# Side-chain changes in a minibinder against inositol monophosphatase

The target was inositol monophosphatase from Paenibacillus, possibly a single domain of it: MDQNDDYQYWVVQLGQLYYAGGLGRTSQIEDSFSYEFVSNESLAFPFILDVAATHIAESCGGTVLSRHATLREYSVLSDQNSNYIKSEKEFHAEQLHEIIKTLTTTK

The starting design was an 82-residue minibinder: SGAAAFRALFELYDLVVIARIKESSLDKFFEEFRKVIERASPESVKRVDELLKEIRENYDDREKLEEIFYKLLAIVFEIVNQ

The predicted pose of the binder on its target:
């Protein structure tokens, strides 16, 4: 279970800032989303899929950077990003919850 | 791990269902998603692969895609609870 506690994850950098979430949403319902960027990398969206980070980077003109963390460290980063987005705008937290809700209610 | 599996599923759903990436791009996303599942639960890989194939076969049918992602979410919950 604990043999290789090394998780590769990715962040998207645009200049001096890091993508934190929000946009890439191409939903026709809400176009007012913009990309959320932060100066503190610890608040960045910690992509677990390289290709997802690449897609966002292509959309915003940013650069994909590779990082490593233990599972515990990755979980902390994941929580920090989620809490930042939730505290910054309830709207973004609601969209994450709506995606999860959609997944659980399409039955 | 649970955090990684849920993030992977969220990232995949966002790209497939919301962003509607090109069908020709699916292989890369599926391969990376499969690796995350394999690391967390090797025995779940076969079931996940079957659902990923269904995503490709039903790429133009939003209702079927939502149904497939519901099944993927159920697998991720099983992984978290093992």
């Amino acid at each position: 279970m604990d043999q290789n506690d090394d998780y590769q994850y990715w962040v998207v950098q645009l200049g001096q800032l890091y993508y934190a979430g929000g946009l890439g949403r191409t939903s026709q319902i809400e176009d007012s989303f913009s990309y959320e960027f932060v100066s503190n990398e610890s608040l960045a969206f910690p992509f677990i899929l390289d290709v997802a980070a690449t897609h966002i980077a292509e959309s915003c003109g940013g650069t994909v950077l590779s990082r490593h963390a233990t599972l515990r460290e990755y979980s902390v980063l994941s929580d920090q990003n989620s809490n930042y987005i939730k505290s910054e705008k309830e709207f973004h937290a609601e969209q994450l919850h709506e995606i999860i809700k959609t997944l659980t209610t399409t039955k | 791990s649970g955090a990684a599996a849920f993030r992977a599923l969220f990232e995949l759903y966002d790209l497939v269902v919301i962003a509607r990436i090109k069908e020709s791009s699916l292989d890369k996303f599926f391969e990376e998603f499969r690796k995350v599942i394999e690391r967390a639960s090797p025995e779940s890989v076969k079931r996940v692969d079957e659902l990923l194939k269904e995503i490709r076969e039903n790429y133009d049918d939003r209702e079927k895609l939502e149904e497939i992602f519901y099944k993927l979410l159920a697998i991720v919950f099983e992984i978290v609870n093992q």

The site centred on a hydrophobic target loop, Phe45 to Leu49, and the following helix, which carried Asp50, Val51, Ala52 and His55. Around these lay the target's Asn4 to Tyr7, a loop bearing Arg25, and helical residues from Leu71 to Ser82. The binder approached mainly through its first two helices.

All structures and binding effects described here came from computation rather than measurement. Each variant was compared with the parent sequence, meaning the best design up to that point, and every mutation was in the binder.

## 1. Leu12→Trp

When we introduced Leu12→Trp, what we saw was tighter predicted binding. Leu12, in helix 1, had only grazed target Leu49, and tryptophan found no steady partner. The pose shifted, however: binder Ile18, Phe29 and Val36 gained contact with target Arg25, Leu49 and Ile48 respectively, while binder Phe10 left target Phe45. The benefit may therefore have been indirect. Trp12 was carried forward.

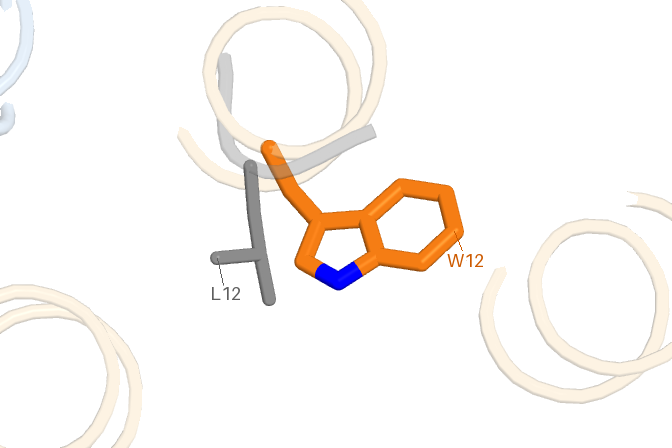
Leu12→Trp, with the old side chain gray and the new one orange; target residues, blue in close-ups, are too distant to appear here. Here and below, any dashes link polar atoms that lie close in one sampled model; the description keeps to bonds found in a majority of the models.

## 2. Asp14→Thr

With Asp14→Thr, the binder was predicted to bind the target far worse. Asp14, in helix 1, had rested against target Leu23 and formed a salt bridge with target Arg25. The variant could not be placed reliably, plausibly because neutral threonine cannot supply that charge pairing.

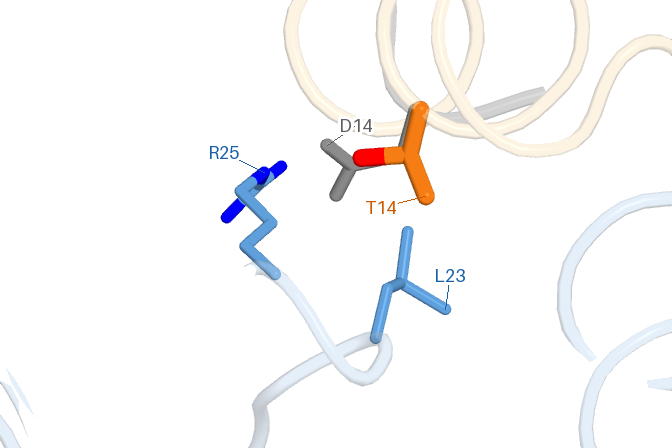
Asp14→Thr laid onto the parent's pose, with target Leu23 and Arg25.

## 3. Glu11→Ile and Arg39→Leu

When Glu11→Ile and Arg39→Leu were introduced together, computed binding weakened greatly. Glu11, in helix 1, had lain against target Phe45, Phe47, Ile48, Leu49 and Ala52, hydrogen bonding to the backbone of Ile48 and Leu49. Arg39, in helix 2, had bonded to the target backbone at Gln3, Asn4 and Asp6. No dependable pose emerged. Neither hydrocarbon side chain can make such bonds, but the loss could not be assigned to either mutation alone.

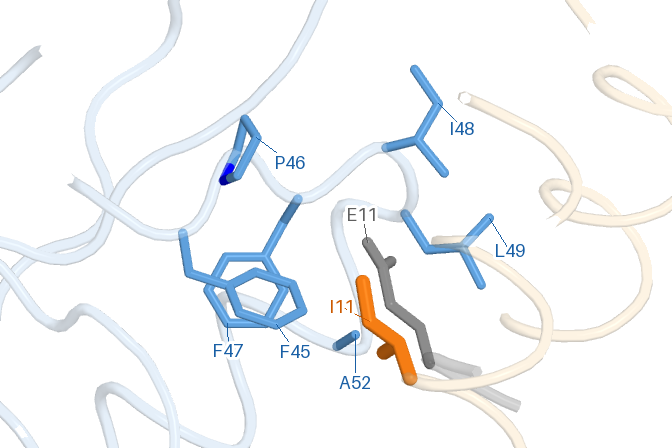
Glu11→Ile laid onto the parent's pose, with target Phe45 to Leu49 and Ala52.

## 4. Glu32→Arg

On introducing Glu32→Arg, we saw much looser predicted binding. Glu32, in helix 2, had hydrogen bonded to the backbone of target Asp50 and Val51, despite the nearby negative charge of Asp50. Arginine might seem a natural partner for that aspartate, yet the variant had no trustworthy pose. The glutamate probably accepted bonds from amide groups exposed at the start of the target helix, which arginine cannot do.

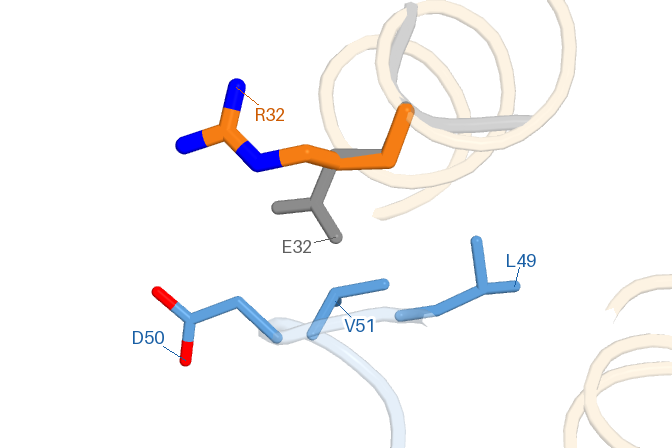
Glu32→Arg laid onto the parent's pose, with target Leu49, Asp50 and Val51.

## 5. Glu32→Ala

With Glu32→Ala, the binder was expected to bind far worse. Alanine removed the like charge beside target Asp50 without adding bulk, and still the binder's placement was uncertain. This suggested that the glutamate's backbone bonds were worth more than any repulsion cost.

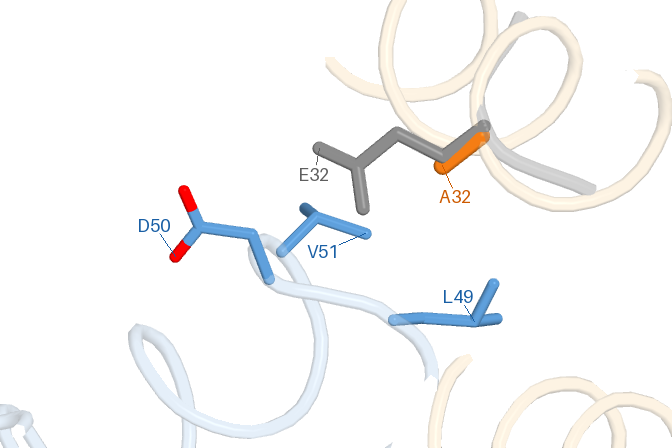
Glu32→Ala overlaid on the parent's pose, beside target Leu49, Asp50 and Val51.

## 6. Arg39→Glu

When Arg39→Glu was introduced, modelled binding weakened sharply. Besides bonding to the target backbone, arginine had leaned on target Asn4 and Tyr7. The variant gave no clear binding mode. Backbone carbonyls need a hydrogen bond donor, so a carboxylate was probably a poor substitute.

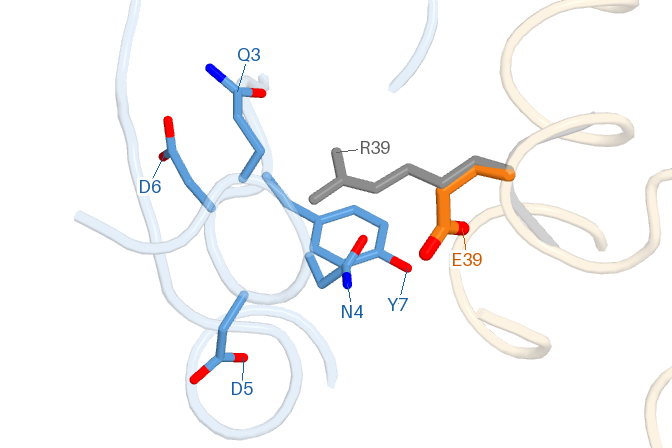
Arg39→Glu laid onto the parent's pose, with target Gln3 to Tyr7.

## 7. Phe33→Tyr

When we introduced Phe33→Tyr, we saw looser predicted binding. Phe33, in helix 2, had only brushed target Leu49, and the variant's pose was uncertain, so contacts explained little. The added hydroxyl may have been unwelcome in nonpolar surroundings.

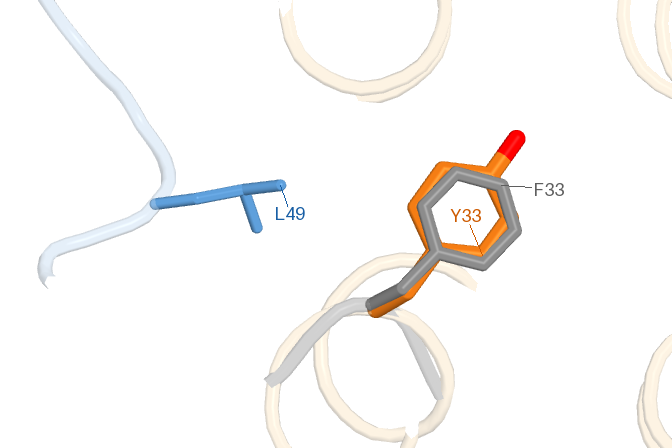
Phe33→Tyr overlaid on the parent's pose, near target Leu49.

## 8. Leu15→Tyr

With Leu15→Tyr, the binder was predicted to bind worse. Leu15, in helix 1, had nestled against Ala52 and His55 of the target helix. The variant could not be positioned with confidence, perhaps because a long, rigid aromatic side chain did not fit a space suited to leucine.

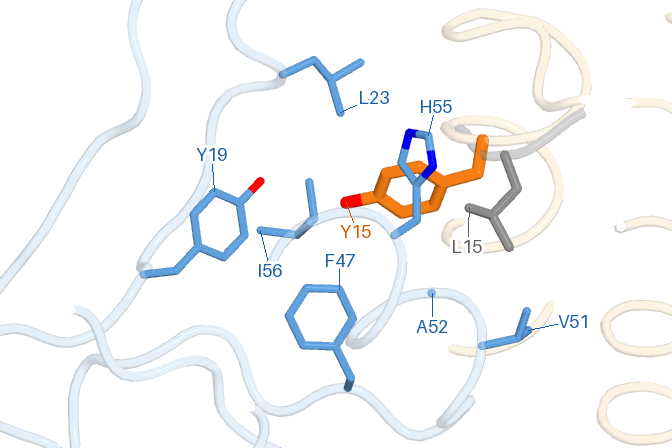
Leu15→Tyr among target residues including Phe47, Val51, Ala52 and His55.

## 9. Ala19→Thr

When Ala19→Thr was introduced into helix 1, computed binding weakened. Threonine kept alanine's contact with target His55 and added a hydrogen bond to it. Elsewhere, binder Glu32 gained contact with target Leu49, and binder Ala3 lost target Tyr74. The new bond may not have repaid that rearrangement or the cost of taking a hydroxyl out of water.

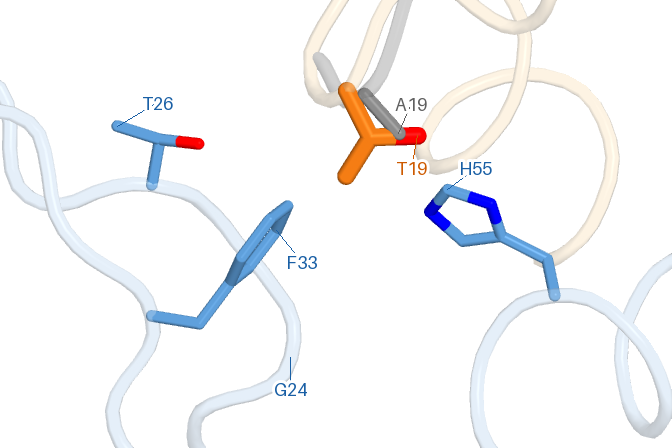
Ala19→Thr, with the parent laid onto the new pose, near target Gly24, Thr26, Phe33 and His55.

## 10. Arg7→Lys and Arg39→Pro

On introducing Arg7→Lys with Arg39→Pro, we saw far looser predicted binding. Arg7, in helix 1, had hydrogen bonded to target Ser78, Asn81 and Ser82 while lying against target Pro46, Ile48 and Tyr74. No reliable pose remained. Lysine keeps the charge but lacks arginine's spread of donors, while proline cannot replace the bonds of binder Arg39 and could distort helix 2. Either or both may have been responsible.

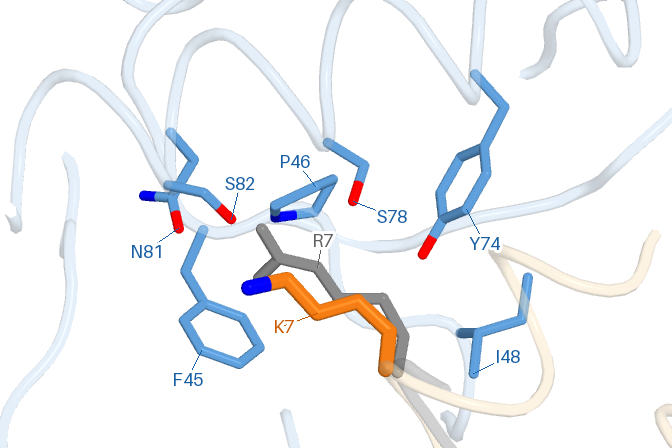
Arg7→Lys laid onto the parent's pose, with target residues including Tyr74, Ser78, Asn81 and Ser82.

## 11. Ala4→Pro

With Ala4→Pro, the binder was predicted to bind far better. Alanine had touched target Tyr7 and Ile48; proline kept both and also reached target Leu71 and Tyr74, although binder Ile18 lost target Arg25. The compact ring probably filled a hydrophobic recess, and proline is usually tolerated this near the start of a helix. Pro4 joined Trp12 in the parent sequence.

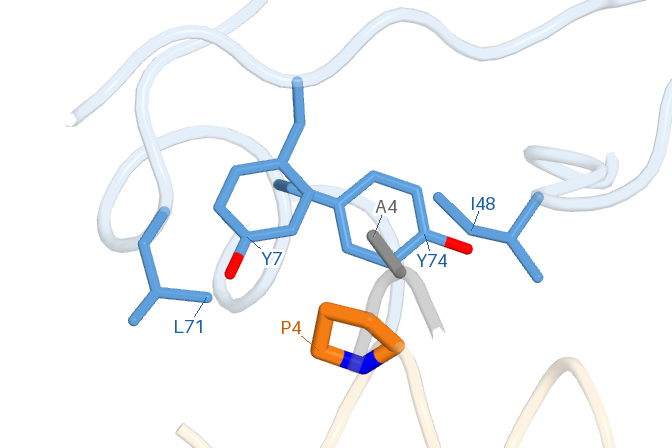
Ala4→Pro with target Tyr7, Ile48, Leu71 and Tyr74.

## 12. Pro4→Glu

When Pro4→Glu was introduced, modelled binding weakened greatly. The variant had no convincing pose. In proline's place, glutamate would have pushed a charge among target Tyr7, Ile48, Leu71 and Tyr74, probably at a high cost in lost hydration.

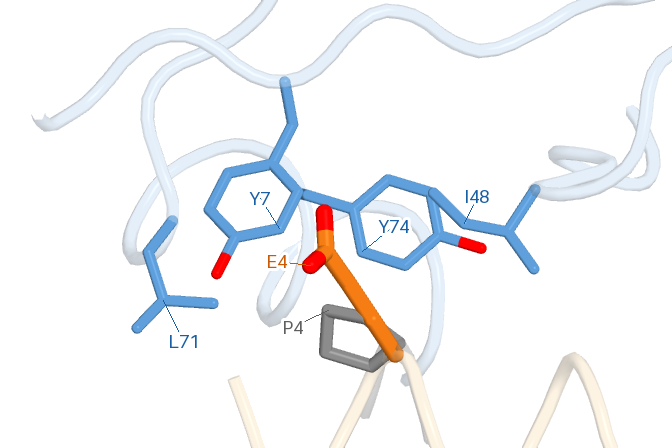
Pro4→Glu laid onto the parent's pose, with target Tyr7, Ile48, Leu71 and Tyr74.

## 13. Arg39→Glu with Pro4 present

When we introduced Arg39→Glu into the newer parent sequence, we again saw much looser predicted binding. This time a pose was available: glutamate merely skimmed target Gln3 and Tyr7, and the bonds to the backbone of target Asn4 and Asp6 were gone. Binder Leu15 also lost target Val51. This supported the idea that position 39 needed a donor.

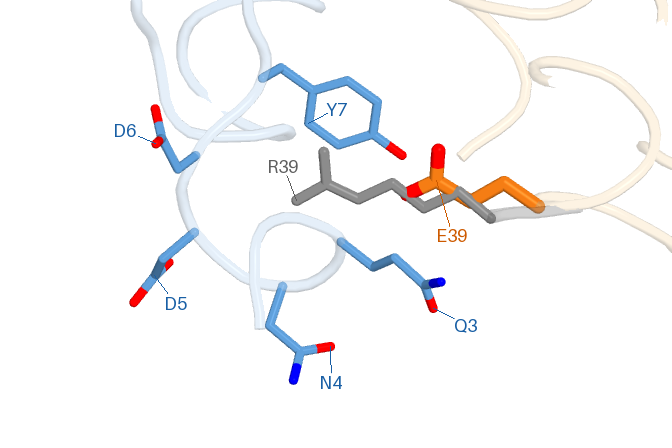
Arg39→Glu beside target Gln3 to Tyr7.

## 14. Glu11→Arg

With Glu11→Arg, the binder was expected to bind far worse. Its placement was unresolved, but here position 11 had changed alone. Glutamate likely accepted hydrogen bonds from the backbone amides of target Ile48 and Leu49, a role that the longer, positive arginine could not fill. Even a hydrophobic loop has a polar backbone to satisfy.

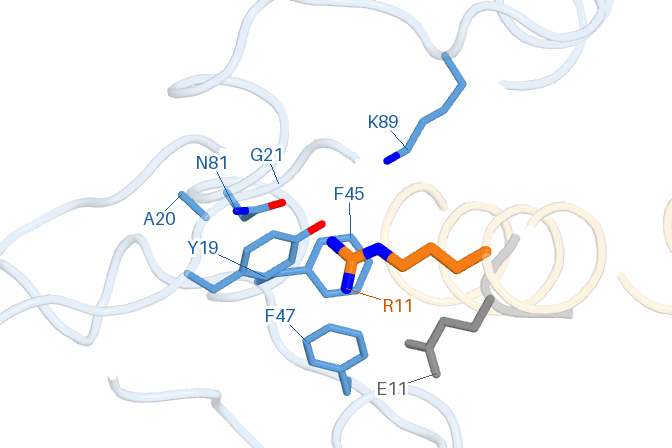
Glu11→Arg laid onto the parent's pose, with target residues including Phe45, Phe47 and Asn81.

## 15. Pro4→Phe

When Pro4→Phe was introduced, computed binding weakened severely, and no secure pose was found. Hydrophobicity alone was apparently insufficient: phenylalanine was probably too large for the recess that proline had occupied between target Tyr7 and Tyr74.

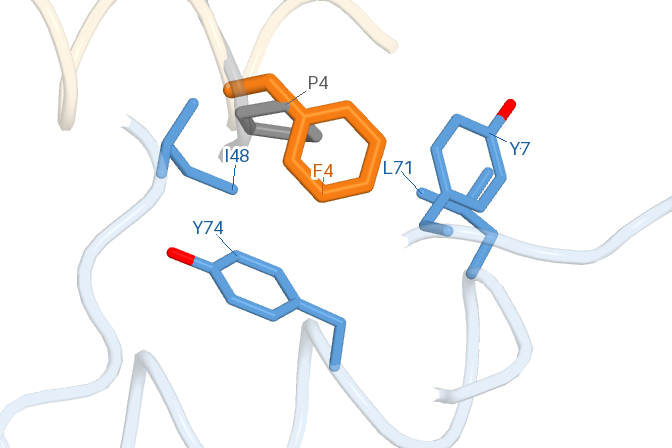
Pro4→Phe with target Tyr7, Ile48, Leu71 and Tyr74.

## 16. Phe33→Arg

On introducing Phe33→Arg, we saw far looser predicted binding. The pose was uncertain, and phenylalanine's marginal contact with target Leu49 could hardly explain so large a loss. Since a hydroxyl here had hurt and a charge hurt more, Phe33 may have supported the binder's own hydrophobic core.

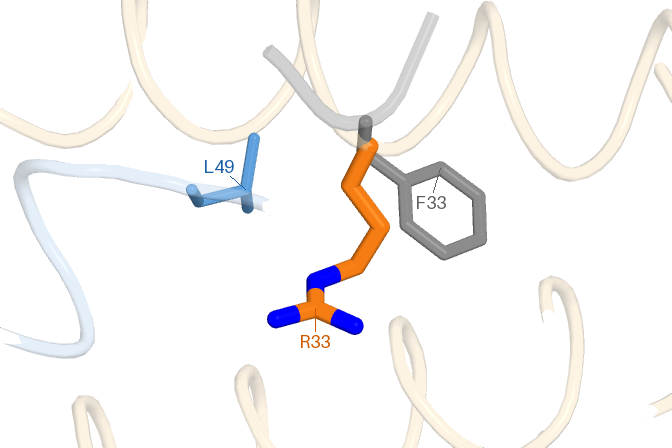
Phe33→Arg near target Leu49.

## 17. Trp12→Leu

With Trp12→Leu, the binder was predicted to bind better. Tryptophan had lacked a steady partner, and leucine regained a faint touch on target Leu49. Binder Leu15, Ala19 and Phe29 lost their packing with target Val51, His55 and Leu49 respectively, so contacts did not explain the gain. The opposite mutation had been favored before Pro4 arrived, suggesting that the preference depended on context. Leu12 was carried forward.

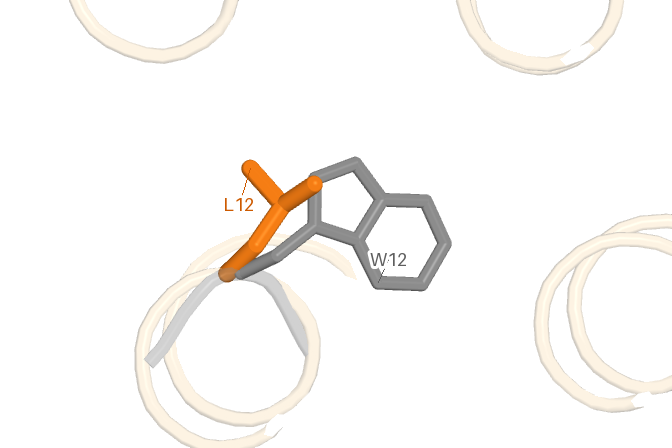
Trp12→Leu, with no target residue near enough to draw.

## 18. Ala19→Gln

When Ala19→Gln was introduced, predicted binding stayed about the same. Alanine had scarcely reached target His55, whereas glutamine hydrogen bonded to it. As with threonine, the bond brought no advantage, perhaps because it only replaced bonds to water. The parent sequence kept Ala19.

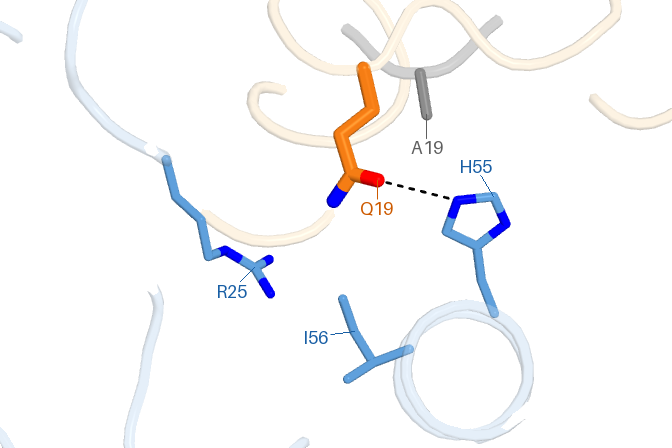
Ala19→Gln with target Arg25, His55 and Ile56.

## 19. Phe10→Asp and Phe29→Ala

When we introduced Phe10→Asp with Phe29→Ala, we saw tighter predicted binding. In helix 1, position 10 traded contact with target Phe45 for a salt bridge to target Arg25. In helix 2, Phe29 had lain against target Val51 and Ala52, while alanine only grazed Val51. Binder Leu15 and Ala19 regained target Val51 and His55 respectively, and binder Arg7 lost target Ile48. The salt bridge was a plausible contributor, but neither mutation was tested alone. Both were kept.

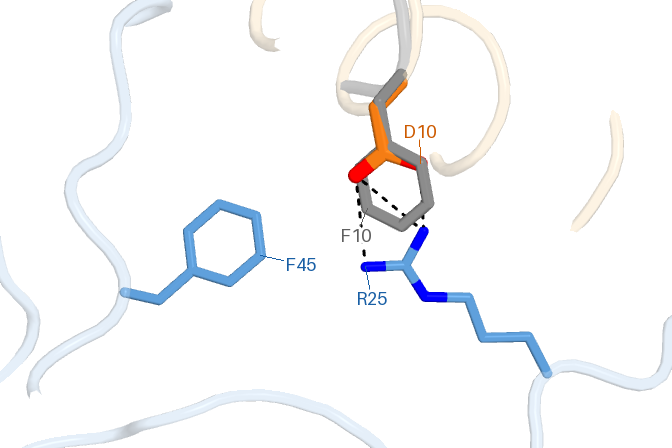
Phe10→Asp with target Arg25 and Phe45.

## What the predictions favored

The best design overall carried Ala4→Pro, Phe10→Asp and Phe29→Ala. Its interface was modelled with confidence, and it was predicted to bind far better than the start.

Its sequence was: SGAPAFRALDELYDLVVIARIKESSLDKAFEEFRKVIERASPESVKRVDELLKEIRENYDDREKLEEIFYKLLAIVFEIVNQ

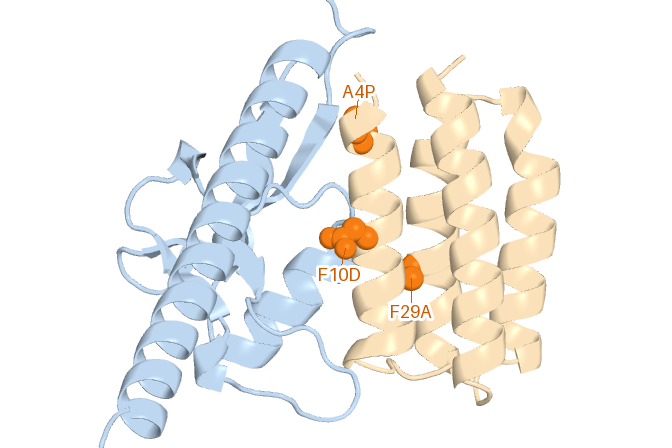
The final complex, with the target pale blue, the binder pale orange and side chains that differ from the start as orange spheres.

The predictions favored a binder whose side chains satisfied the target's exposed backbone: glutamate at position 11 for target Ile48 and Leu49, glutamate at 32 for target Asp50 and Val51, and arginine at 39 for target Asn4 and Asp6. They also favored negative charge facing target Arg25, supplied by binder Asp14 and perhaps helped by Asp10. Binder Arg7 bonded to target Ser78, Asn81 and Ser82, although its contribution was never isolated.

At the binder's nonpolar positions, fit appeared to matter more than size. Proline suited position 4, among target Tyr7, Ile48, Leu71 and Tyr74; leucine suited 15, against the target helix; and phenylalanine suited 33, despite little target contact. The predictions argued against reversing the charge at 11, 32 or 39, removing it at 14 or 32, placing a bulky aromatic at 4 or 15, and adding polarity at 4 or 33. They gave no reward for an extra hydrogen bond from position 19 to target His55.